# Side-chain swaps in an antibody against a tRNA methyltransferase

The target was a tRNA methyltransferase, or possibly a single domain of one. Its binding site was largely helical, with aliphatic and aromatic side chains lying among glutamines and a lysine.

Target sequence: MNSIMQQLVNQKVNSLTAGELMQLSSQYQIPLTKEQAEGVINVLREEQIDVGNADQVNKIIQKLQTEVDPHVSSIVTQLLQQFGHFL

The binder was an antibody Fv, made of the variable domains of a heavy chain (HC) and a light chain (LC).

Starting design: VH: QVQLQQSGPRLVRPSQTLSLTCAISGDSSSTRVIIFSWIRQSPSRGLEWLGRTYSYPLVPDDYAVSVKSRITVNPDTSRNQFTLQLNSVTPEDTALYYCARLLLREEYKSYVMQYWGQGTLVTVSS VL: QSALTQPASVSGSPGQSITISCTGTSSEIGDKHAVSWYQQHPDKAPKVLLYEVSKRPSGVSSRFSGSKSGNTASLTISGLQAEDQADYHCSSSIVGYETVFGGGTKLTVL

Predicted complex (target, then binder):
């Protein structure tokens, strides 16, 4: 589904800061350290992201696993499964 | 049938935080993202939109510029429930507060406030 | 930011038709933008009366109709009835923008 919701998610993902990610992780009880949050943002800022592009998303998940840690990669995978389920 | 039930205190002292909760029931379509707004009403300003939030964390919230520095709307990701927090209140925040569940219309790229809560009158005074 | 402009009050007799206007900027209610109308009886929450300019939700009488020309939307109530006495609010709620309401119109049925 390419919808207004996908466009809004892309906007958030492409503008997200480490501080905002720490706030979100706290609200959703997702255990991220400051170092993990900074690592995630560093990976996300390497290119413009379209969450509807499965190949790009899989590449990002692999980078998070190797450049940050496998725990972060698994959390991102769960969020993307929730996105497809909710949208 | 979708119903919105509001709860929270009716009297708040100046400089404190106003906290209200809105719960949605009767909606078996909870497999989709829920879109929520807070609106307040006063005799001097009429209906005033405060903000909009989503039940999915990667969709950005939107807040009215007039309250953006003082407001947070927090969804409960495991429930059909949303909380408004308005910090540093003054008597000018005295109003009847409504929550609303929104319908997103993709063709017109617009929202409709489809279901409204019953309203909670909040007075801010010493 | 700025409120949409509505007349403060309108009155009519039973059986008459009345029209309530709602004017904004082109970015609020211009071409391709939706406008909604909400009816509010005393001490009640608003309820959606019309959406997308002229569409009626299930349960809303066909006596209520809507139109838009330029930057002005109109709500028309035909066959006015005593229970139509209420406040009427227009609204523009576009993705990417703040939601704005009109100042509201009090309809009195004489």
């Amino acid at each position: 589904m390419n919808s207004i919701m996908q466009q809004l998610v892309n906007q958030k993902v492409n503008s997200l800061t480490a501080g905002e990610l720490m706030q979100l992780s706290s609200q959703y009880q997702i255990p991220l350290t400051k170092e993990q949050a900074e690592g995630v943002i560093n990976v996300l800022r390497e290119e413009q992201i379209d969450v509807g592009n499965a190949d790009q998303v899989n590449k990002i998940i692999q980078k998070l696993q190797t450049e940050v840690d496998p725990h972060v990669s698994s959390i991102v995978t769960q969020l993307l499964q929730q996105f497809g389920h909710f949208l | 049938q979708v119903q919105l039930q509001q709860s929270g205190p009716r009297l708040v002292r100046p400089s404190q935080t106003l906290s209200l909760t809105c719960a949605i029931s009767g909606d078996s379509s909870s497999t989709r993202v829920i879109i929520f707004s807070w609106i307040r009403q006063s005799p001097s300003r009429g209906l005033e939109w405060l903000g909009r939030t989503y039940s999915y964390p990667l969709v950005p919230d939107d807040y009215a510029v007039s309250v953006k520095s003082r407001i947070t709307v927090n969804p409960d990701t495991s429930r059909n429930q949303f909380t408004l927090q308005l910090n540093s209140v003054t008597p000018e925040d005295t109003a009847l507060y409504y929550c609303a569940r929104l319908l997103l219309r993709e063709e017109y790229k617009s929202y409709v406030m489809q279901y409204w809560g019953q309203g909670t009158l909040v007075t801010v005074s010493s | 930011q700025s409120a949409l402009t509505q007349p403060a009050s309108v009155s009519g007799s039973p059986g008459q038709s009345i029209t309530i206007s709602c004017t904004g900027t082109s970015s609020e209610i211009g071409d391709k933008h939706a406008v909604s109308w909400y009816q509010q009886h005393p001490d009640k929450a608003p309820k959606v009366l019309l959406y997308e300019v002229s569409k009626r939700p299930s349960g809303v009488s066909s006596r209520f109709s809507g139109s838009k020309s330029g930057n002005t939307a109109s709500l028309t109530i035909s066959g006015l009835q005593a229970e139509d006495q209420a406040d009427y609010h227009c609204s523009s709620s576009i993705v990417g923008y703040e939601t704005v309401f009109g100042g509201g119109t009090k309809l009195t049925v004489l």

Nothing here was measured experimentally; all structures and binding effects are computational predictions. Numbering is sequential along each chain, with no antibody scheme applied, and binder residues carry an HC or LC label.

At the start, CDR-H2 supplied much of the interface. HC Y54, HC V59 and HC P60 gathered around target L8, HC P57 met target Y28, and HC Y56 lay against target V9, Q82 and F83 while hydrogen bonding to the backbone of L79. In CDR-H1, HC V33 touched target M5 and F86. CDR-H3 and CDR-L3 converged on target I4. Each variant was made from, and compared with, the best design up to that point, called the working design.

## LC G96R

The calculation strongly favored LC G96R. Glycine at this CDR-L3 position had made no lasting contact, whereas arginine lay against target L8 and hydrogen bonded to Q11. Its long aliphatic stem and polar tip probably suited a spot where a hydrophobic side chain neighbors an amide. The swap entered the working design.

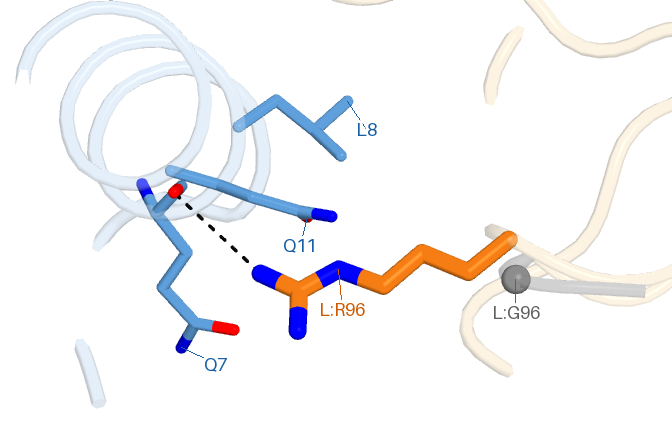
LC G96R beside target Q7, L8 and Q11, with the old side chain in gray, the new one in orange and target residues in blue. The close-ups each come from a single predicted structure, whose polar contacts are dashed; the description keeps to bonds found in a majority of the models.

## HC Y56Q and HC P57L

Together, HC Y56Q and HC P57L were expected to hurt badly. The tyrosine had rested against target V9, F83 and F86 and bonded to the L79 backbone, but glutamine only grazed Q82, F83 and F86. The leucine kept proline's contact with target Y28, adding L24 and a backbone hydrogen bond to K12. Losing the aromatic ring is a plausible cause, although the two CDR-H2 swaps were not separated. Neither was kept.

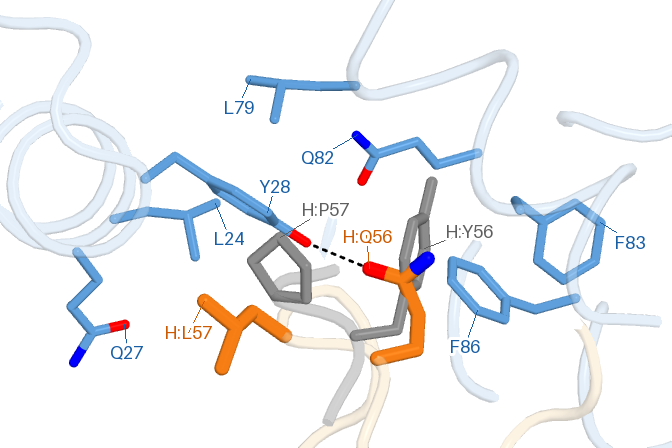
HC Y56Q and HC P57L with target L24, Y28, L79, Q82, F83 and F86.

## HC L58I and HC V59D

The variant combining HC L58I and HC V59D was heavily disfavored by the calculation and was dropped. In CDR-H2, HC L58 had skimmed target L8, V9, K12 and V13, while HC V59 sat against L8. The variant could not be placed reliably on the target. A charge beside leucine may have been costly, but the blame cannot be assigned to either swap.

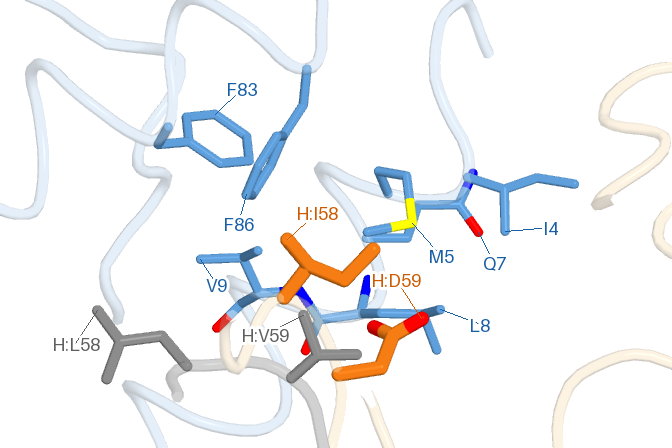
HC L58I and HC V59D, laid onto the earlier design's pose, near target M5, L8, V9 and F83.

## HC P60W

A large penalty was predicted for HC P60W. This CDR-H2 proline had contacted target L8 and K12, and with tryptophan no dependable binding arrangement emerged. The swap both added bulk and removed a backbone constraint, either of which could have unsettled the loop. Proline stayed.

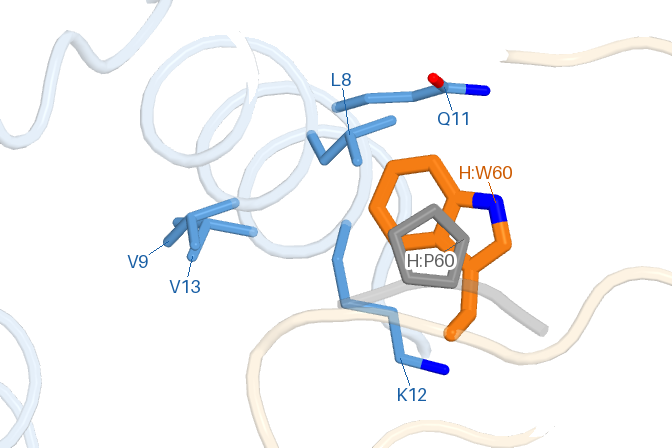
HC P60W, laid onto the earlier design's pose, near target L8, Q11 and K12.

## HC L104Y

HC L104Y, in CDR-H3, was expected to hurt considerably. Tyrosine retained leucine's contacts with target I4 and M5 and reached L87, but the binder shifted on the target. HC V33 lost target M5, and HC Y56 lost target V9 and F86, while other contacts formed. The ring apparently fitted only at the expense of the surrounding interface, and the swap was discarded.

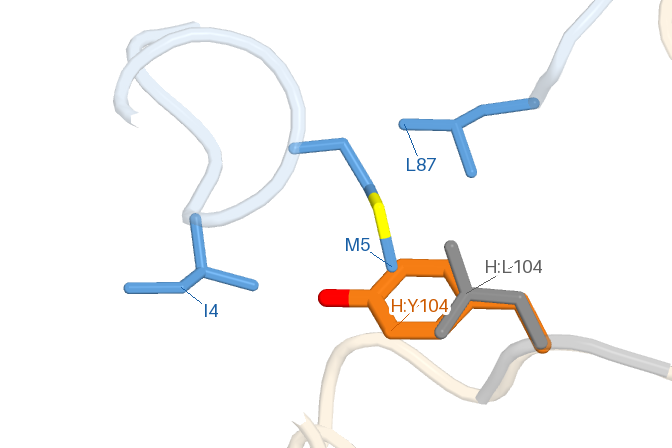
HC L104Y with target I4, M5 and L87, the old binder laid onto the new pose.

## HC L104I

The calculation sharply disfavored HC L104I. Isoleucine held target I4 but lost M5. Although HC E106 gained a hydrogen bond to the target S3 backbone, HC Y56 lost its bond to target L79, and HC P60 parted from target L8 and K12. Isoleucine is the same size as leucine but branches closer to the backbone, so shape seems to have mattered here. Leucine was retained.

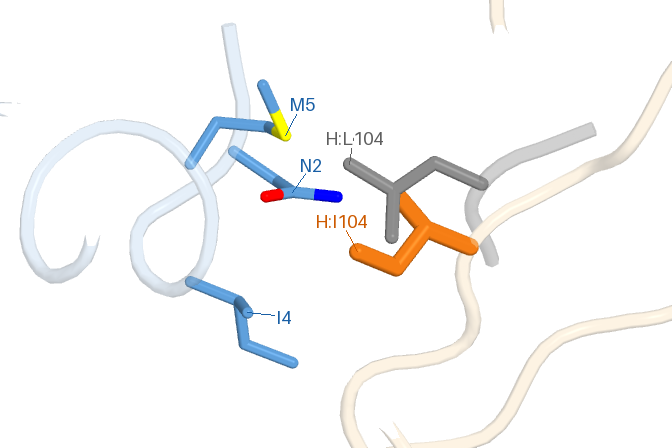
HC L104I beside target N2, I4 and M5.

## HC P60L

With HC P60L, binding was expected to suffer greatly. Where proline had touched target L8 and K12, leucine touched Q11 and K12. Some packing was gained elsewhere, but the hydrogen bond from HC Y56 to target L79 disappeared. As with tryptophan, giving up proline's compact, rigid ring may have altered how CDR-H2 sat. The working design was unchanged.

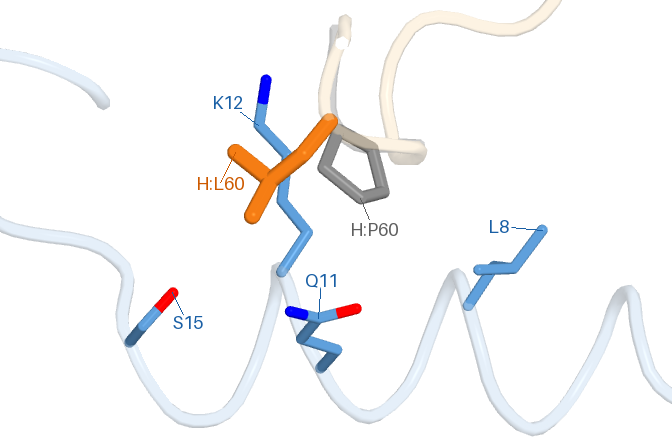
HC P60L with target L8, Q11, K12 and S15.

## HC Y54I and HC P60M

Pairing HC Y54I with HC P60M was strongly disfavored by the calculation. The tyrosine had contacted target M5, and the proline L8 and K12, but the variant's placement was too uncertain to interpret. The result agreed with a preference for HC P60, though removing the tyrosine could also have contributed. Both swaps were set aside.

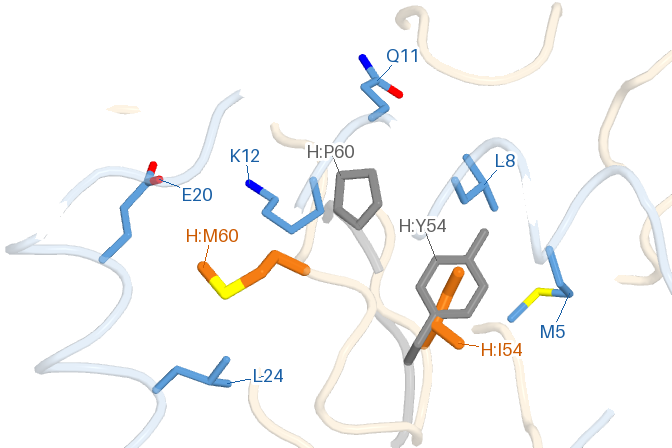
HC Y54I and HC P60M with target M5, L8, Q11, K12, E20 and L24.

## HC Y111V

HC Y111V was expected to hurt substantially and was not adopted. This CDR-H3 tyrosine had only brushed target L8, and valine made no persistent contact, so direct packing hardly explains the size of the effect. Elsewhere, contacts rearranged: HC L58 gained target V9 and K12, while HC V33 lost target M5 and HC Y56 lost its bond to target L79. The tyrosine may have supported the neighboring loops.

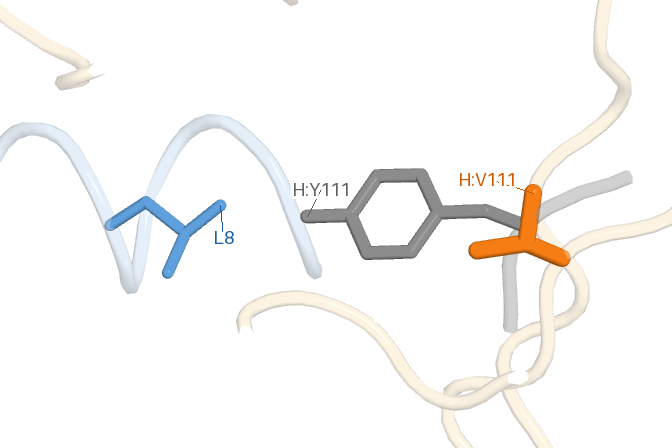
HC Y111V near target L8.

## HC L58W

The calculation disfavored HC L58W. Leucine's glancing contacts gave way to firmer ones with target V13, L16 and L79, and new hydrogen bonds linked HC Y56 to target F83 and HC P57 to target K12. These gains do not explain the outcome, and they show that a richer set of contacts need not mean better predicted binding. The swap was left out.

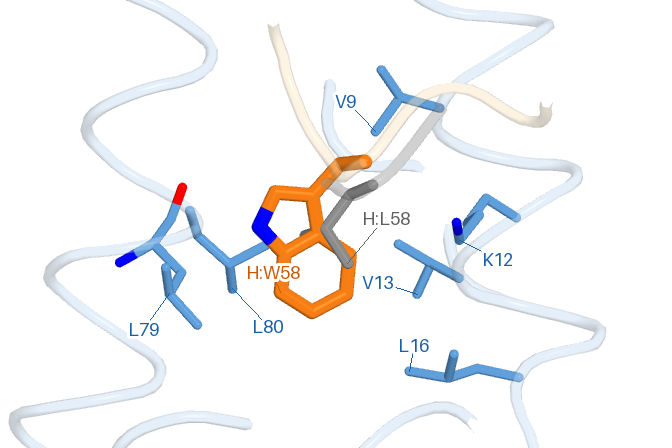
HC L58W among target V9, K12, V13, L16, L79 and L80.

## HC L58Y

The swap HC L58Y was expected to hurt severely. Leucine had lightly met the target helix between L8 and V13, whereas the tyrosine variant gave no trustworthy complex. Taken with tryptophan, this suggested that aromatic rings suited the position poorly, though size alone cannot explain why the smaller ring fared worse. Leucine remained.

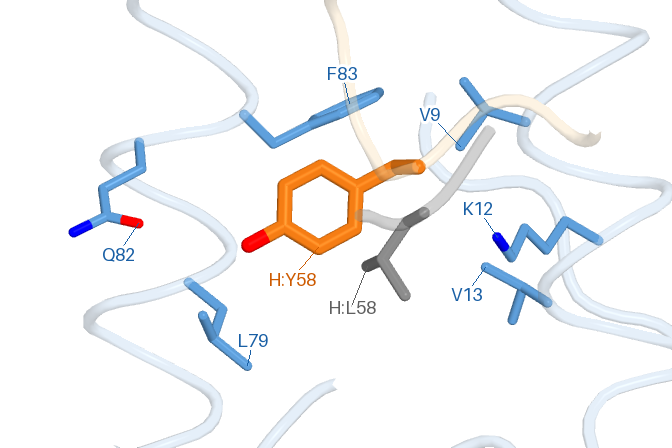
HC L58Y with target V9, K12, V13, L79, Q82 and F83.

## HC V33M

HC V33M, in CDR-H1, was expected to help. Methionine preserved valine's contacts with target M5 and F86 and extended to F83. Nearby, HC Y56 and HC P57 settled against target L79 and HC Y54 gained a backbone hydrogen bond to target Y28, although HC Y56 lost target V9. A longer, flexible hydrophobic chain probably fitted this methionine and phenylalanine cluster more closely. The variant became the working design.

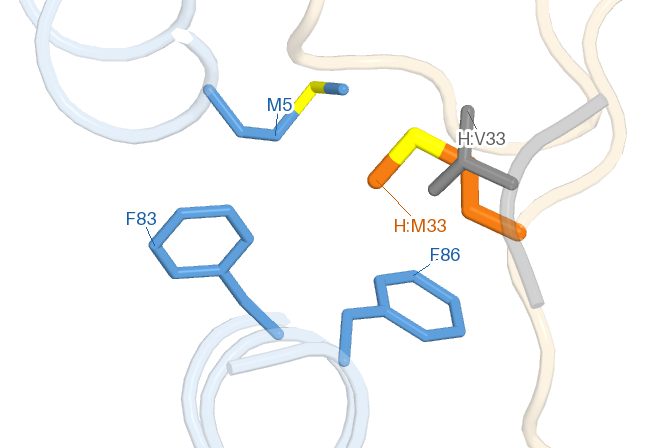
HC V33M beside target M5, F83 and F86.

## HC T31S

The calculation was essentially indifferent to HC T31S. Threonine and serine both made only marginal contact with target H85 and F86, suggesting that threonine's extra methyl group contributed little at this CDR-H1 position. The working design kept threonine.

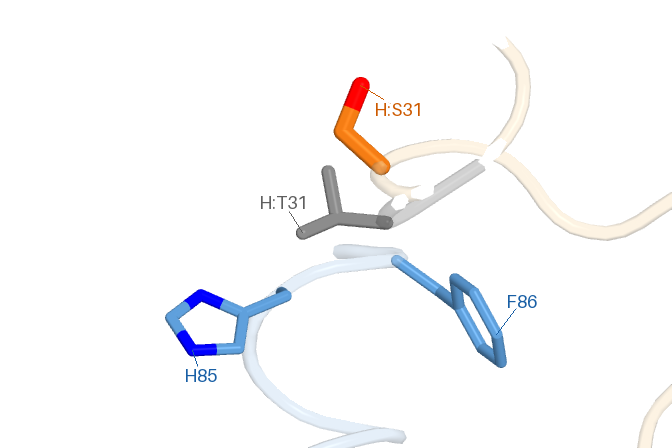
HC T31S near target H85 and F86.

## HC L58P

HC L58P was heavily disfavored by the calculation. In the working design the leucine now rested on target L79, and with proline the binder could not be positioned with any certainty. Proline shortens the side chain's reach, removes a backbone hydrogen bond donor and restricts the loop, any of which might have been responsible. It was not carried forward.

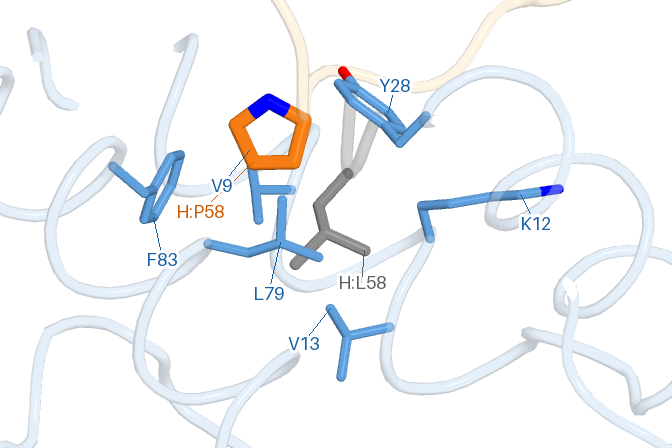
HC L58P with target V9, K12, V13, Y28, L79 and F83.

## HC F36V and HC V59F

The calculation favored the combination of HC F36V and HC V59F. HC position 36, in CDR-H1, had no consistent target contact before or after. At HC position 59, valine had touched target M5 and L8, while phenylalanine also reached V9, F83 and F86 and made a backbone hydrogen bond to K12. HC L58 gained target V9, and HC L104 gained target M5, which HC Y54 lost. A ring bridging the two helical segments is an attractive explanation, but neither swap was tested alone. Both joined the working design.

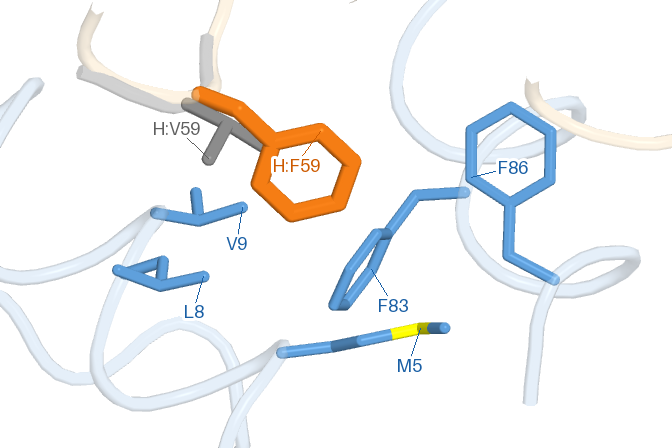
HC V59F among target M5, L8, V9, F83 and F86.

## HC L104D

Introducing HC L104D was expected to hurt a great deal. Aspartate scarcely reached target I4 and M5, which leucine had covered, and the binder moved. Despite new contacts elsewhere, HC M33 lost target F86, and the hydrogen bonds to target Y28 and L79 broke. A short, charged side chain was probably a poor match for this nonpolar patch. The variant was discarded.

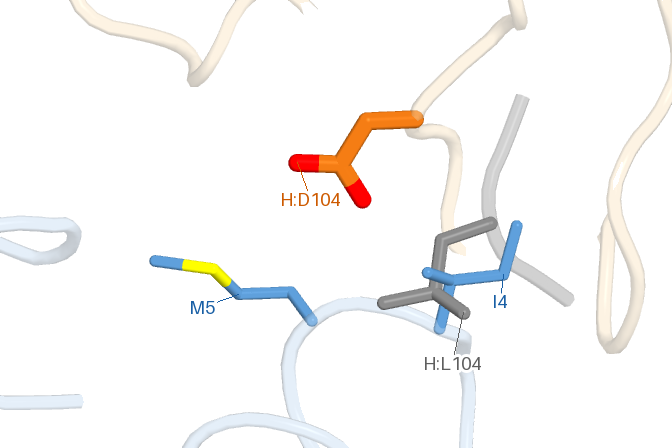
HC L104D with target I4 and M5, the old binder laid onto the new pose.

## HC M33V

The reversion HC M33V was disfavored by the calculation. Valine kept target F86 but no longer reached M5. HC Y54 also lost its bond to target Y28, HC P57 lost target L79, and HC L58 lost target V9. Methionine's length thus appeared useful even with HC F59 in the same cluster, and it stayed.

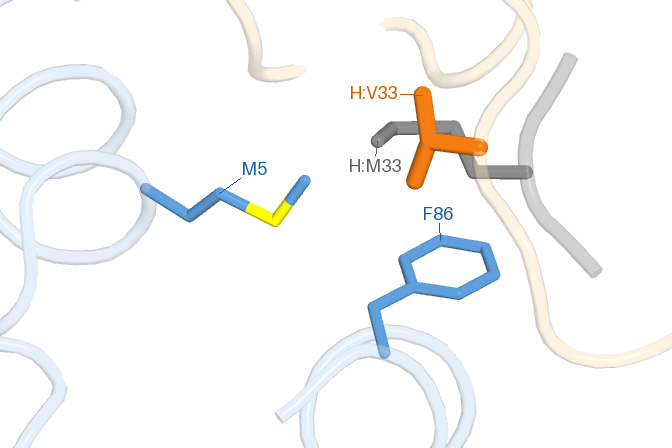
HC M33V beside target M5 and F86.

## The final design

The best design overall carried LC G96R, HC V33M, HC F36V and HC V59F. The calculation strongly favored it over the start, and its interface was predicted with confidence.

Final design: VH: QVQLQQSGPRLVRPSQTLSLTCAISGDSSSTRMIIVSWIRQSPSRGLEWLGRTYSYPLFPDDYAVSVKSRITVNPDTSRNQFTLQLNSVTPEDTALYYCARLLLREEYKSYVMQYWGQGTLVTVSS VL: QSALTQPASVSGSPGQSITISCTGTSSEIGDKHAVSWYQQHPDKAPKVLLYEVSKRPSGVSSRFSGSKSGNTASLTISGLQAEDQADYHCSSSIVRYETVFGGGTKLTVL

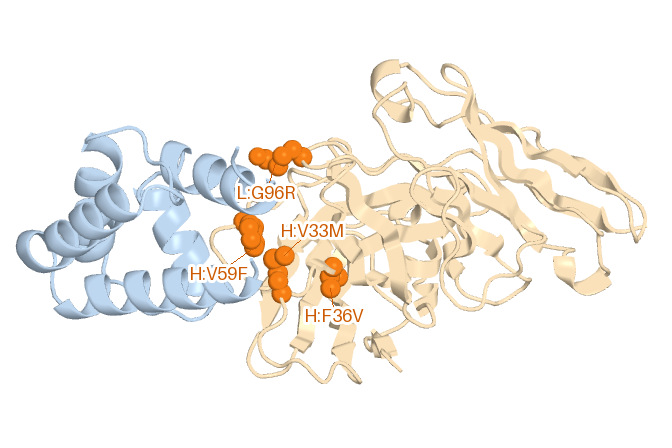
The whole final complex, with the target in pale blue, the binder in pale orange and side chains that differ from the start as orange spheres.

## What this target wants from a binder

The predictions favored closely fitted hydrophobic coverage of target M5, L8, V9, L79, F83 and F86, carried mainly by CDR-H2. The preferred loop had tyrosine at HC 56, proline at HC 57 and HC 60, leucine at HC 58 and phenylalanine at HC 59, the last tested only alongside valine at HC 36. The hydrogen bond from HC Y56 to the target L79 backbone vanished in several strongly disfavored variants, making it a useful sign of a well-seated loop.

Around that core, the predictions favored a long, flexible methionine at HC 33, leucine at HC 104 against target I4 and M5, and arginine at LC 96 to engage both target L8 and Q11. HC 31 accepted either small hydroxyl side chain.

They argued against aromatic rings or proline at HC 58, replacing HC P60, shrinking HC Y111 to valine, and changing the shape or charge of HC L104. Variants that put aspartate or glutamine into the hydrophobic contacts also fared poorly, though only HC L104D isolated such a swap. Hydrophobicity alone was not enough: the calculation favored side chains whose length and shape suited both the target and the surrounding loops.